Mutations in a nanobody designed against an HMA domain-containing protein

The target is an HMA domain-containing protein from Actinomycetota: MTVVTETLQVSGIRCERCVERLAAALRDHDGLEGANANLMGVVTLSWDDERTDRGHLLDAMSRAGFHEVATAE

The starting nanobody, numbered sequentially along its chain, is: QVQLVESGGGLVQPGRSLRLSCAASGYSSFFILMAWYRQAPGKQRELVASILSSGRTNYADSVKGRFTISRDNGKNTVYLQMNSLKPEDTAVYYCNVDHSDYWGQGTQVTVSS

Predicted complex (target, then binder):
């Protein structure tokens, strides 16, 4: 197994309830091994590259209303 | 921000048991992976056992059959039951969550006659 960690900027995170909604959207995703978010929208994901990938995780977040955004310059 | 507090270590004779506990807290109380690591003097920190929120576990070969990891998701607490302890299990034991960079002080386990 290979664990990949990525930090990304995500739209839609404005309060603690948003963080809880993000966690609920990802909690049972097969292959996810970590998710941390802050109120500035910075999300750090860790996953097993043999079970899932970045695209599937972003899709799960998007279905809950959370979208990756470009990193601020 | 994640705070980790390990407890349950001590000095025991070979063949005895210890149970470690770790309480995890922070801005979010949602943790997917909880794990125990250990580090002996002069050695690298190594994974001992891990458990996912689903209950799926993984163990280092050196502890399989002797150690059991468990968790209480309602309390964000992870446990390590260590049976049949050997001198080579002597180390500082650390817990970790979600492959994070946050670490606690650890708890010393010493197995010596």
């Amino acid at each position: 197994m290979t664990v990949v960690t990525e930090t990304l900027q995500v739209s839609g995170i404005r309060c603690e309830r948003c963080v809880e909604r993000l966690a609920a959207a990802l909690r049972d995703h097969d292959g996810l091994e970590g998710a941390n978010a802050n109120l500035m929208g910075v999300v750090t994901l860790s996953w097993d590259d043999e079970r899932t990938d970045r695209g599937h995780l972003l899709d799960a977040m998007s279905r809950a209303g959370f979208h990756e955004v470009a990193t601020a310059e | 921000q994640v705070q980790l507090v390990e407890s349950g270590g001590g000095l025991v004779q070979p063949g005895r048991s210890l149970r470690l506990s770790c309480a995890a807290s922070g801005y979010s109380s949602f943790f997917i992976l909880m794990a125990w690591y250990r580090q002996a003097p002069g050695k690298q920190r190594e994974l001992v056992a891990s458990i996912l929120s689903s209950g799926r576990t993984n163990y280092a070969d050196s502890v399989k059959g002797r150690f059991t990891i468990s968790r209480d998701n309602g309390k964000n607490t992870v446990y390590l039951q260590m049976n049949s302890l050997k001198p080579e299990d002597t180390a500082v034991y650390y817990c970790n969550v979600d492959h994070s960079d946050y670490w606690g002080q650890g708890t010393q386990v010493t197995v010596s006659s």

All structures and binding effects described here are predicted by computation, and none is measured.

Mutant 1. With p.Leu33Ala in CDR1, predicted binding is weaker, and the parent sequence stays. The binder's Leu33 rests against the target's Glu33, whereas the alanine version has no reliable binding pose. A methyl group is probably too short to reach the glutamate.

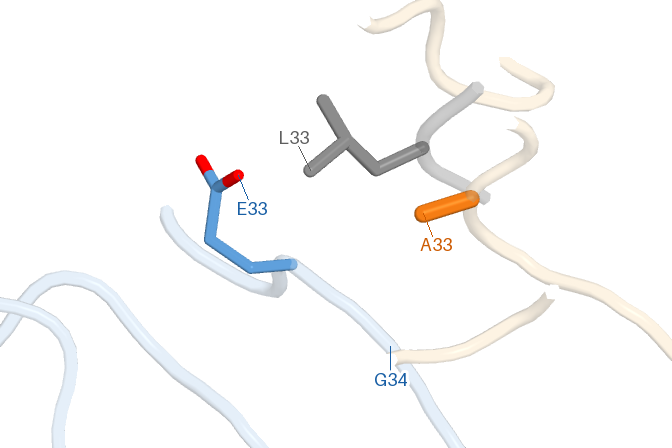
The p.Leu33Ala site with target Glu33 and Gly34, showing the old side chain in gray, the new one in orange and target residues in blue. Only one of the repeated predictions is pictured each time, with dashes for its possible hydrogen bonds; the text follows the consensus of the predictions, so the two can differ.

Mutant 2. The CDR3 mutation p.Asp98Ser is predicted to weaken binding sharply and is dropped. The binder's Asp98 sits against target Gly34 and hydrogen-bonds to the backbone of target Ala35. Serine can form hydrogen bonds too, but it is shorter and uncharged, which may be why no convincing complex emerges.

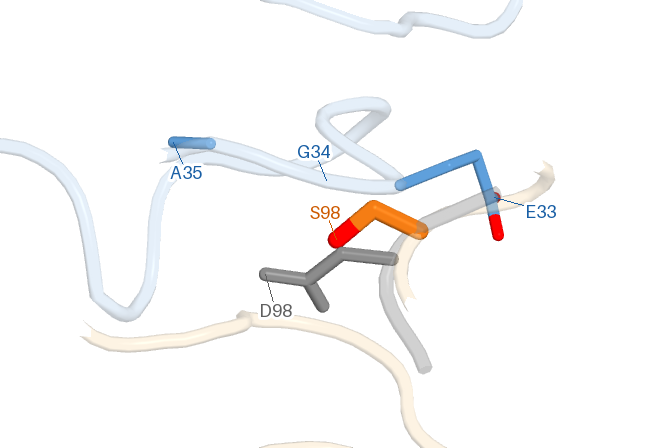
Close-up of p.Asp98Ser with target Glu33, Gly34 and Ala35.

Mutant 3. Next door, p.His99Phe makes predicted binding much weaker, so histidine stays. It touches target Val3, Glu33 and Ser46 and forms a hydrogen bond with that glutamate. Phenylalanine keeps a flat ring but has no polar atoms to offer. The pose becomes uncertain, suggesting that ring packing alone is not enough here.

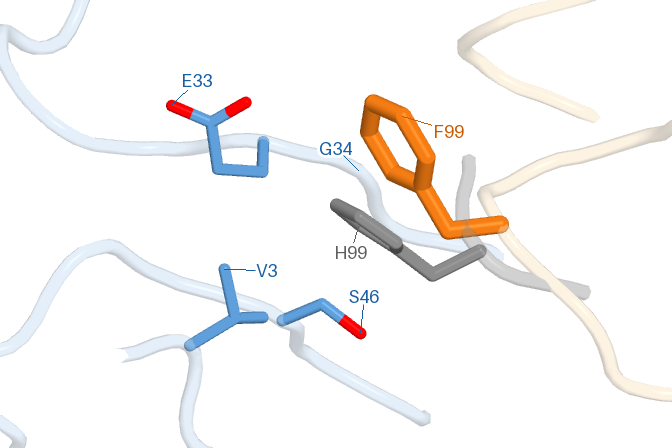
The p.His99Phe site beside target Val3, Glu33, Gly34 and Ser46.

Mutant 4. Combining p.Ser53Trp in CDR2 with p.His99Ser is predicted to weaken binding greatly, and neither is kept. The binder's Ser53 only grazes target Arg27, so tryptophan adds a lot of bulk at a light contact. Serine at 99 removes the ring that meets target Val3, Glu33 and Ser46. With no dependable pose, the effects cannot be separated.

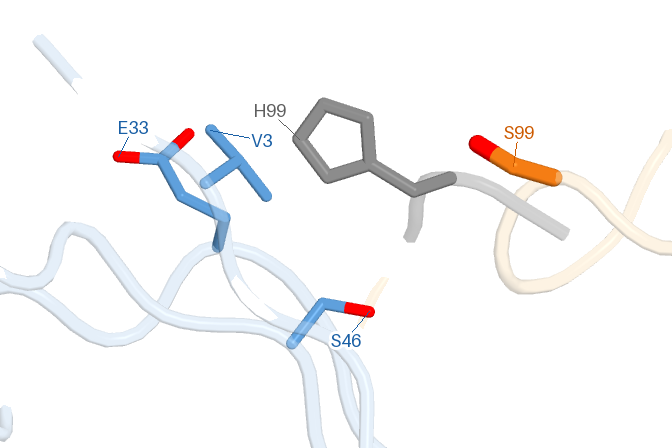
Close-up of p.His99Ser with target Val3, Glu33 and Ser46.

Mutant 5. For p.Phe30His together with p.Ile32Leu, both in CDR1, predicted binding is far weaker, and the pair is discarded. In the parent sequence, Phe30 leans on target Arg27, while Ile32 covers target Leu32, Glu33 and Gly34. One mutation makes a ring more polar and the other moves a branch point. Either could account for the lack of a settled pose.

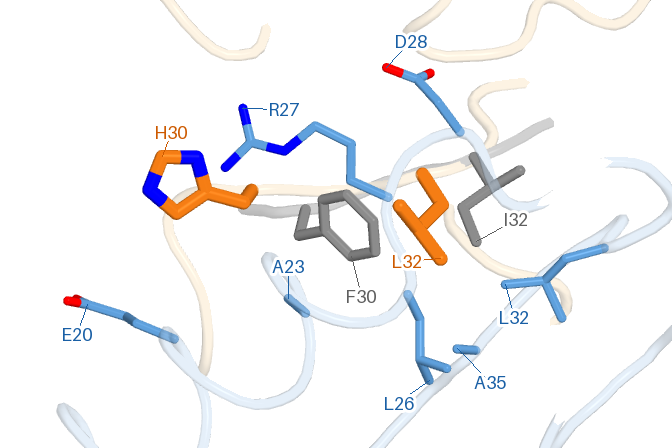
The p.Phe30His and p.Ile32Leu sites with target Glu20, Ala23, Leu26, Arg27, Asp28, Leu32 and Ala35.

Mutant 6. The mutation p.Tyr27Asn in CDR1 leaves predicted binding about the same, and the parent sequence is retained. The tyrosine lies against target Leu39, while asparagine finds no lasting partner. That hydrophobic contact apparently contributes little.

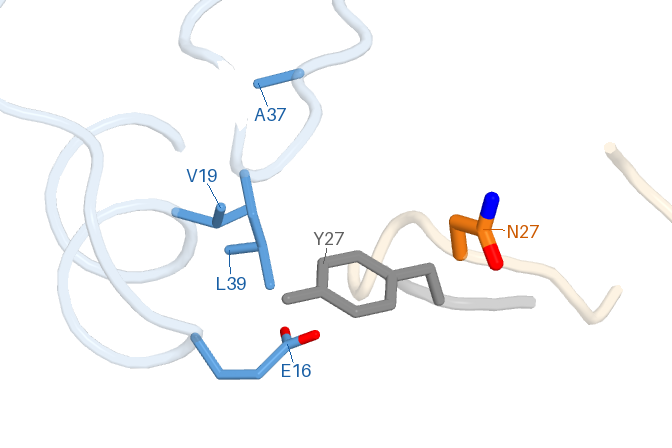
Close-up of p.Tyr27Asn with target Glu16, Val19, Ala37 and Leu39.

Mutant 7. With p.Ser28Gly in CDR1, predicted binding is stronger, and this becomes the parent sequence. The serine only brushes target Val19, but glycine forms a main-chain hydrogen bond with the backbone of target Ala37. The binder's Phe30 leaves target Arg27, gains contacts with target Val19 and Leu22, and makes its own backbone hydrogen bond to target Ala35. Meanwhile, the binder's Asp98 loses its bond to Ala35. Glycine's small size and flexibility probably let the loop settle along the target strand.

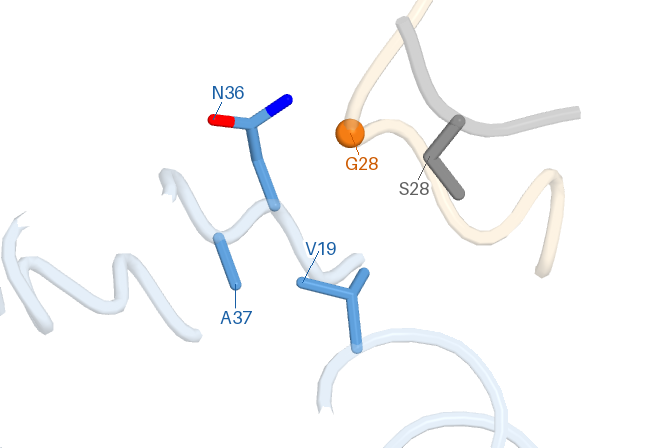
The p.Ser28Gly site next to target Val19, Asn36 and Ala37.

Mutant 8. Pairing p.Phe30Trp with p.Arg56Leu in CDR2 is predicted to weaken binding severely, so both are left behind. The binder's Phe30 now nestles among target Val19, Leu22, Ala23, Ala35 and Ala37, where tryptophan may be too large. Leucine at 56 removes a positive charge near target Arg51, which might be expected to ease repulsion. No reliable pose results, and neither mutation can be singled out.

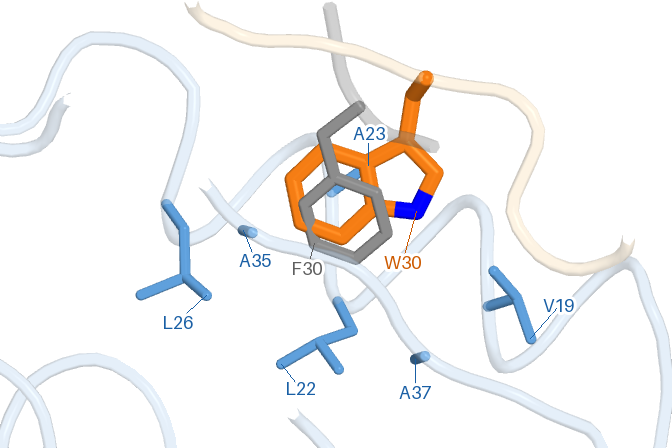
Close-up of p.Phe30Trp with target Val19, Leu22, Ala23, Leu26, Ala35 and Ala37.

Mutant 9. Predicted binding is much weaker with p.Ser29Leu in CDR1, and serine stays. It makes only glancing contact with target Ala35 and Asn36, yet the leucine version cannot be placed with confidence. Binder position 29 lies between the residues that pair with the target backbone, so a larger side chain may disturb that arrangement.

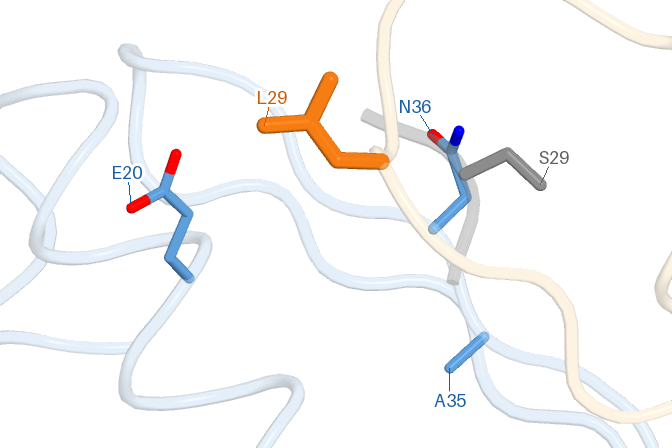
The p.Ser29Leu mutant laid onto the pose of the parent sequence, with target Glu20, Ala35 and Asn36.

Mutant 10. The mutation p.Asp98Gln is predicted to weaken binding markedly and is not carried forward. In this parent sequence, Asp98 rests on target Gly34 without the hydrogen bond to Ala35, so that bond cannot be the whole story. Glutamine, like serine, gives no dependable pose, which suggests that aspartate's length, its charge or both matter.

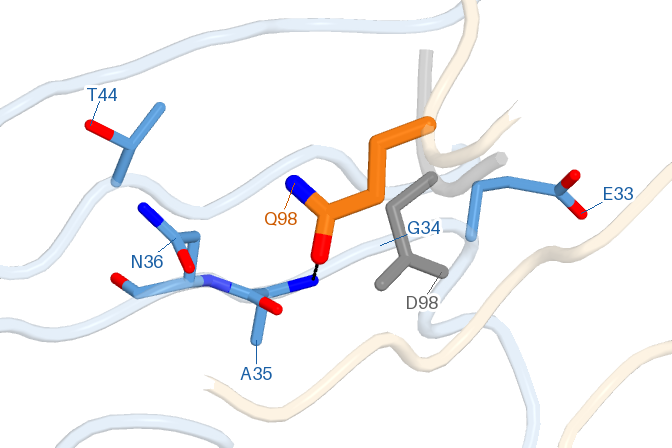
Close-up of p.Asp98Gln with target Glu33, Gly34, Ala35, Asn36 and Thr44.

Mutant 11. With p.Ile32Ala, predicted binding is far weaker, so isoleucine remains. The mutation strips away most of the side chain that covers target Leu32, Glu33 and Gly34, and the model no longer settles on a complex. This stretch of the target seems to need more nonpolar surface than alanine supplies.

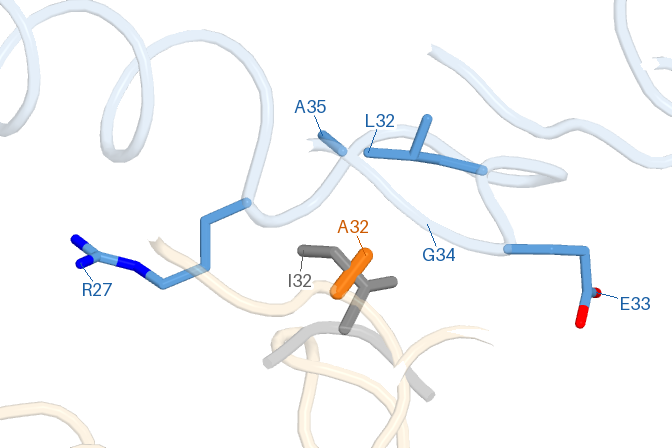
The p.Ile32Ala site with target Arg27, Leu32, Glu33, Gly34 and Ala35.

Mutant 12. Predicted binding is essentially unchanged by p.Arg56Gly, and the parent sequence stands. Glycine removes the like-charge pairing with target Arg51 and makes no persistent contact itself. The repulsion seems to cost little. The arginine also looks dispensable, making tryptophan the likelier culprit in mutant 8, though leucine is not tested alone.

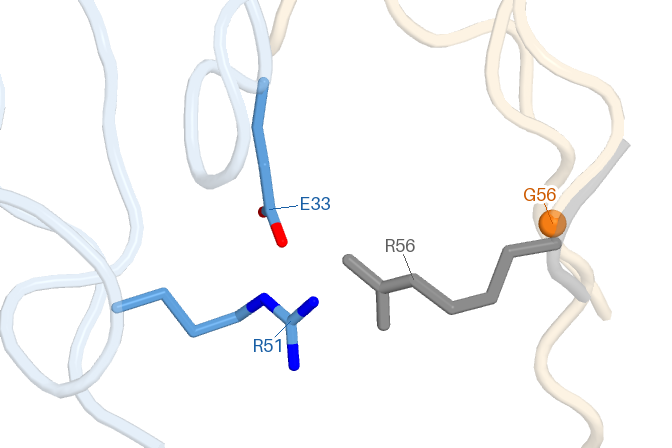
Close-up of p.Arg56Gly with target Glu33 and Arg51.

Mutant 13. The mutation p.Leu33Arg is predicted to strengthen binding and enters the parent sequence. Leucine only packs against target Glu33, whereas arginine keeps that contact and adds a salt bridge. Its long aliphatic stem can stand in for leucine, and its positive tip probably supplies the gain.

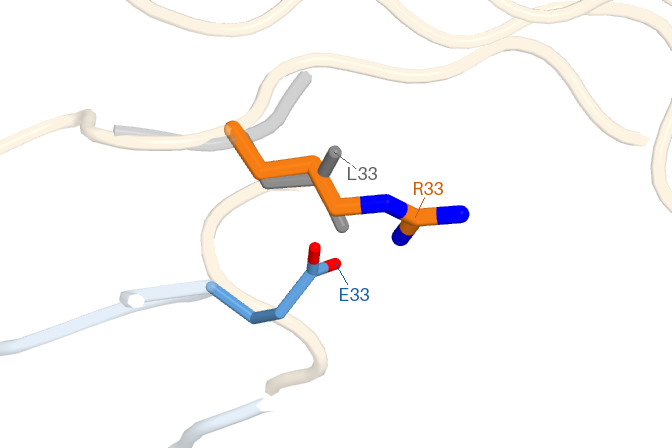
The p.Leu33Arg site opposite target Glu33.

Mutant 14. With p.Arg33His, predicted binding is much weaker, and arginine is kept. Histidine still touches target Glu33, but the salt bridge is gone, as expected of a shorter and mostly neutral side chain. The binder's Phe30 also loses target Val19, and its His99 loses target Val3, hinting at a wider shift in the fit.

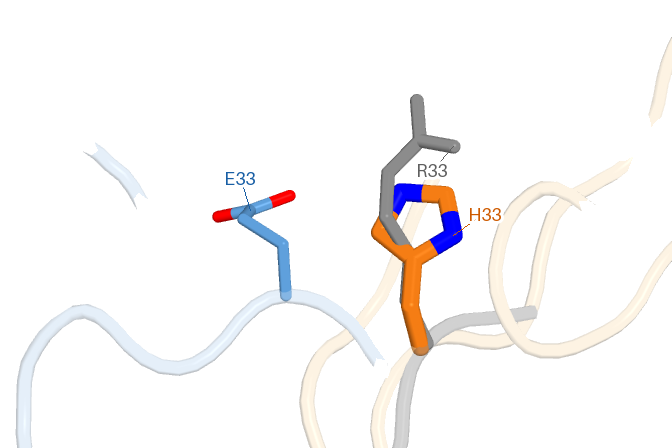
Close-up of p.Arg33His with target Glu33.

Mutant 15. The mutation p.Gly28Ala is predicted to weaken binding substantially, so glycine stays. The backbone bond from binder position 28 to target Ala37 disappears. The binder's Phe30 loses its backbone bond to target Ala35, along with its contacts to target Asn36 and Ala37. Neither alanine nor serine supports the strand pairing, so even a small side chain appears to get in the way or restrict the loop.

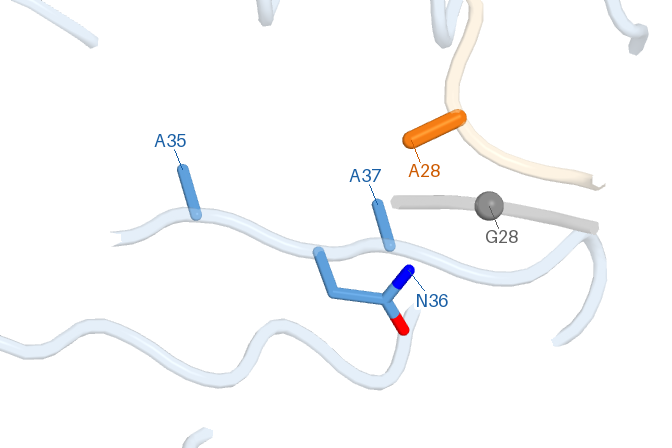
The p.Gly28Ala site beside target Ala35, Asn36 and Ala37.

Mutant 16. On its own, p.Phe30His makes predicted binding far weaker and is set aside. Phenylalanine spans target Val19, Leu22 and Ala23 on the helix and Ala35, Asn36 and Ala37 on the strand. Histidine retains only Ala23, and the backbone bonds from binder positions 28 and 30 are both lost. A smaller, polar ring probably suits this largely hydrophobic groove poorly.

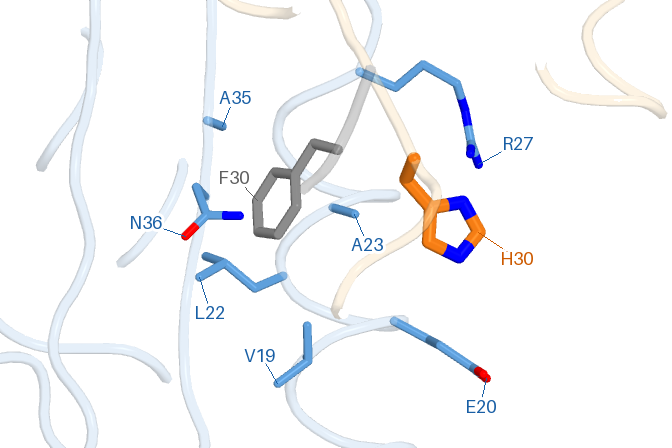
Close-up of p.Phe30His with target Val19, Glu20, Leu22, Ala23, Arg27, Ala35 and Asn36.

Mutant 17. Together, p.Ile32Arg and p.His99Phe are predicted to weaken binding greatly, and the parent sequence is unchanged. Arginine brings a long, charged chain to where isoleucine meets target Leu32, Glu33 and Gly34, while phenylalanine cannot make histidine's hydrogen bond to target Glu33. No trustworthy pose emerges. Since p.His99Phe alone does similar damage in mutant 3, this says little about the arginine.

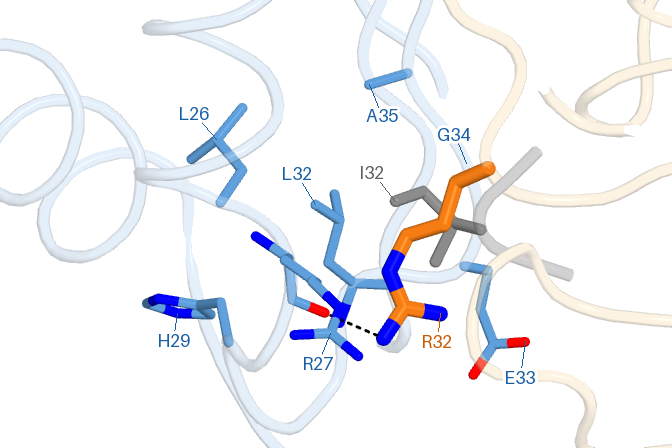
The p.Ile32Arg site with target Leu26, Arg27, His29, Leu32, Glu33, Gly34 and Ala35.

Mutant 18. With p.Tyr27Asn plus p.Ser53Phe, predicted binding is stronger, and both join the parent sequence. Asparagine again gives up the contact with target Leu39. The binder's Ser53 by now touches target Arg27 and hydrogen-bonds to its backbone, and phenylalanine drops that bond while still lying against the arginine. Aromatic rings often pack well on arginine side chains. Because p.Tyr27Asn alone is neutral in an earlier parent sequence, phenylalanine is the likelier source of the gain, though it is not tested separately.

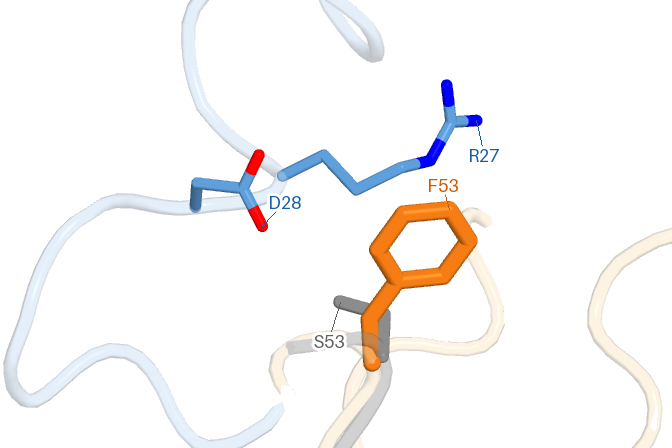
Close-up of p.Ser53Phe with target Arg27 and Asp28.

Mutant 19. The mutation p.Ser29Glu is predicted to weaken binding sharply and is dropped. Glutamate swaps serine's faint contacts with target Ala35 and Asn36 for an equally faint one with target Ala37. The neighboring binder residue Phe30 loses target Leu22, Asn36 and its backbone bond to Ala35. Leucine and glutamate both fare badly here, which points to size more than charge.

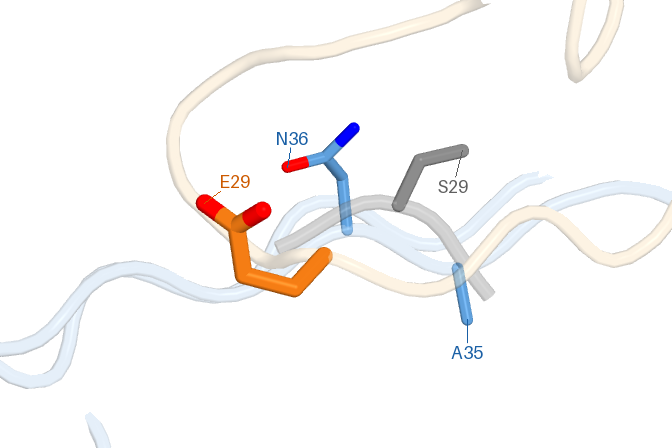
The p.Ser29Glu site next to target Ala35 and Asn36.

The best design overall is mutant 18, which carries p.Tyr27Asn, p.Ser28Gly, p.Leu33Arg and p.Ser53Phe. Its predicted binding is much stronger than that of the starting nanobody, and its interface is modelled with moderate confidence.

Its sequence is: QVQLVESGGGLVQPGRSLRLSCAASGNGSFFIRMAWYRQAPGKQRELVASILFSGRTNYADSVKGRFTISRDNGKNTVYLQMNSLKPEDTAVYYCNVDHSDYWGQGTQVTVSS

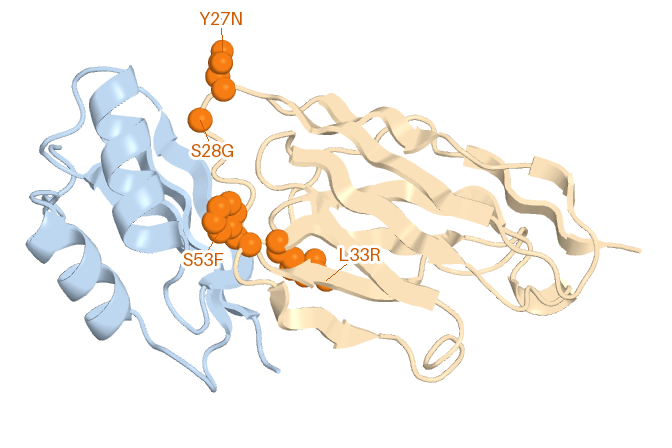
The whole final complex, with the target in pale blue, the binder in pale orange and side chains that differ from the start as orange spheres.

For this target, the predictions favor a CDR1 that lies closely along the strand from target Glu33 to Ala37. That calls for glycine at binder position 28, a small residue such as serine at 29, and phenylalanine at 30, which bonds to the strand through its backbone and fills the groove beside target Val19, Leu22 and Ala23. Isoleucine at binder position 32 covers target Arg27 and Leu32 through Gly34, and phenylalanine at 53 appears to suit target Arg27 as well.

The polar side of the interface centers on target Glu33, where the predictions favor a salt bridge from binder Arg33 and a hydrogen bond from binder His99. Binder position 98 prefers aspartate, which sits on target Gly34 and bonds to the Ala35 backbone again in the final model. Binder positions 27 and 56 look more tolerant, although Arg56 ends up in a salt bridge with target Asp30 while remaining near Arg51.

Going by the predictions, the things to avoid in the binder are a side chain at 28, bulk at 29, a polar or possibly an oversized ring at 30, and truncation at 32. The same goes for alanine or histidine at 33, serine or glutamine at 98, and a ring that cannot hydrogen-bond at 99.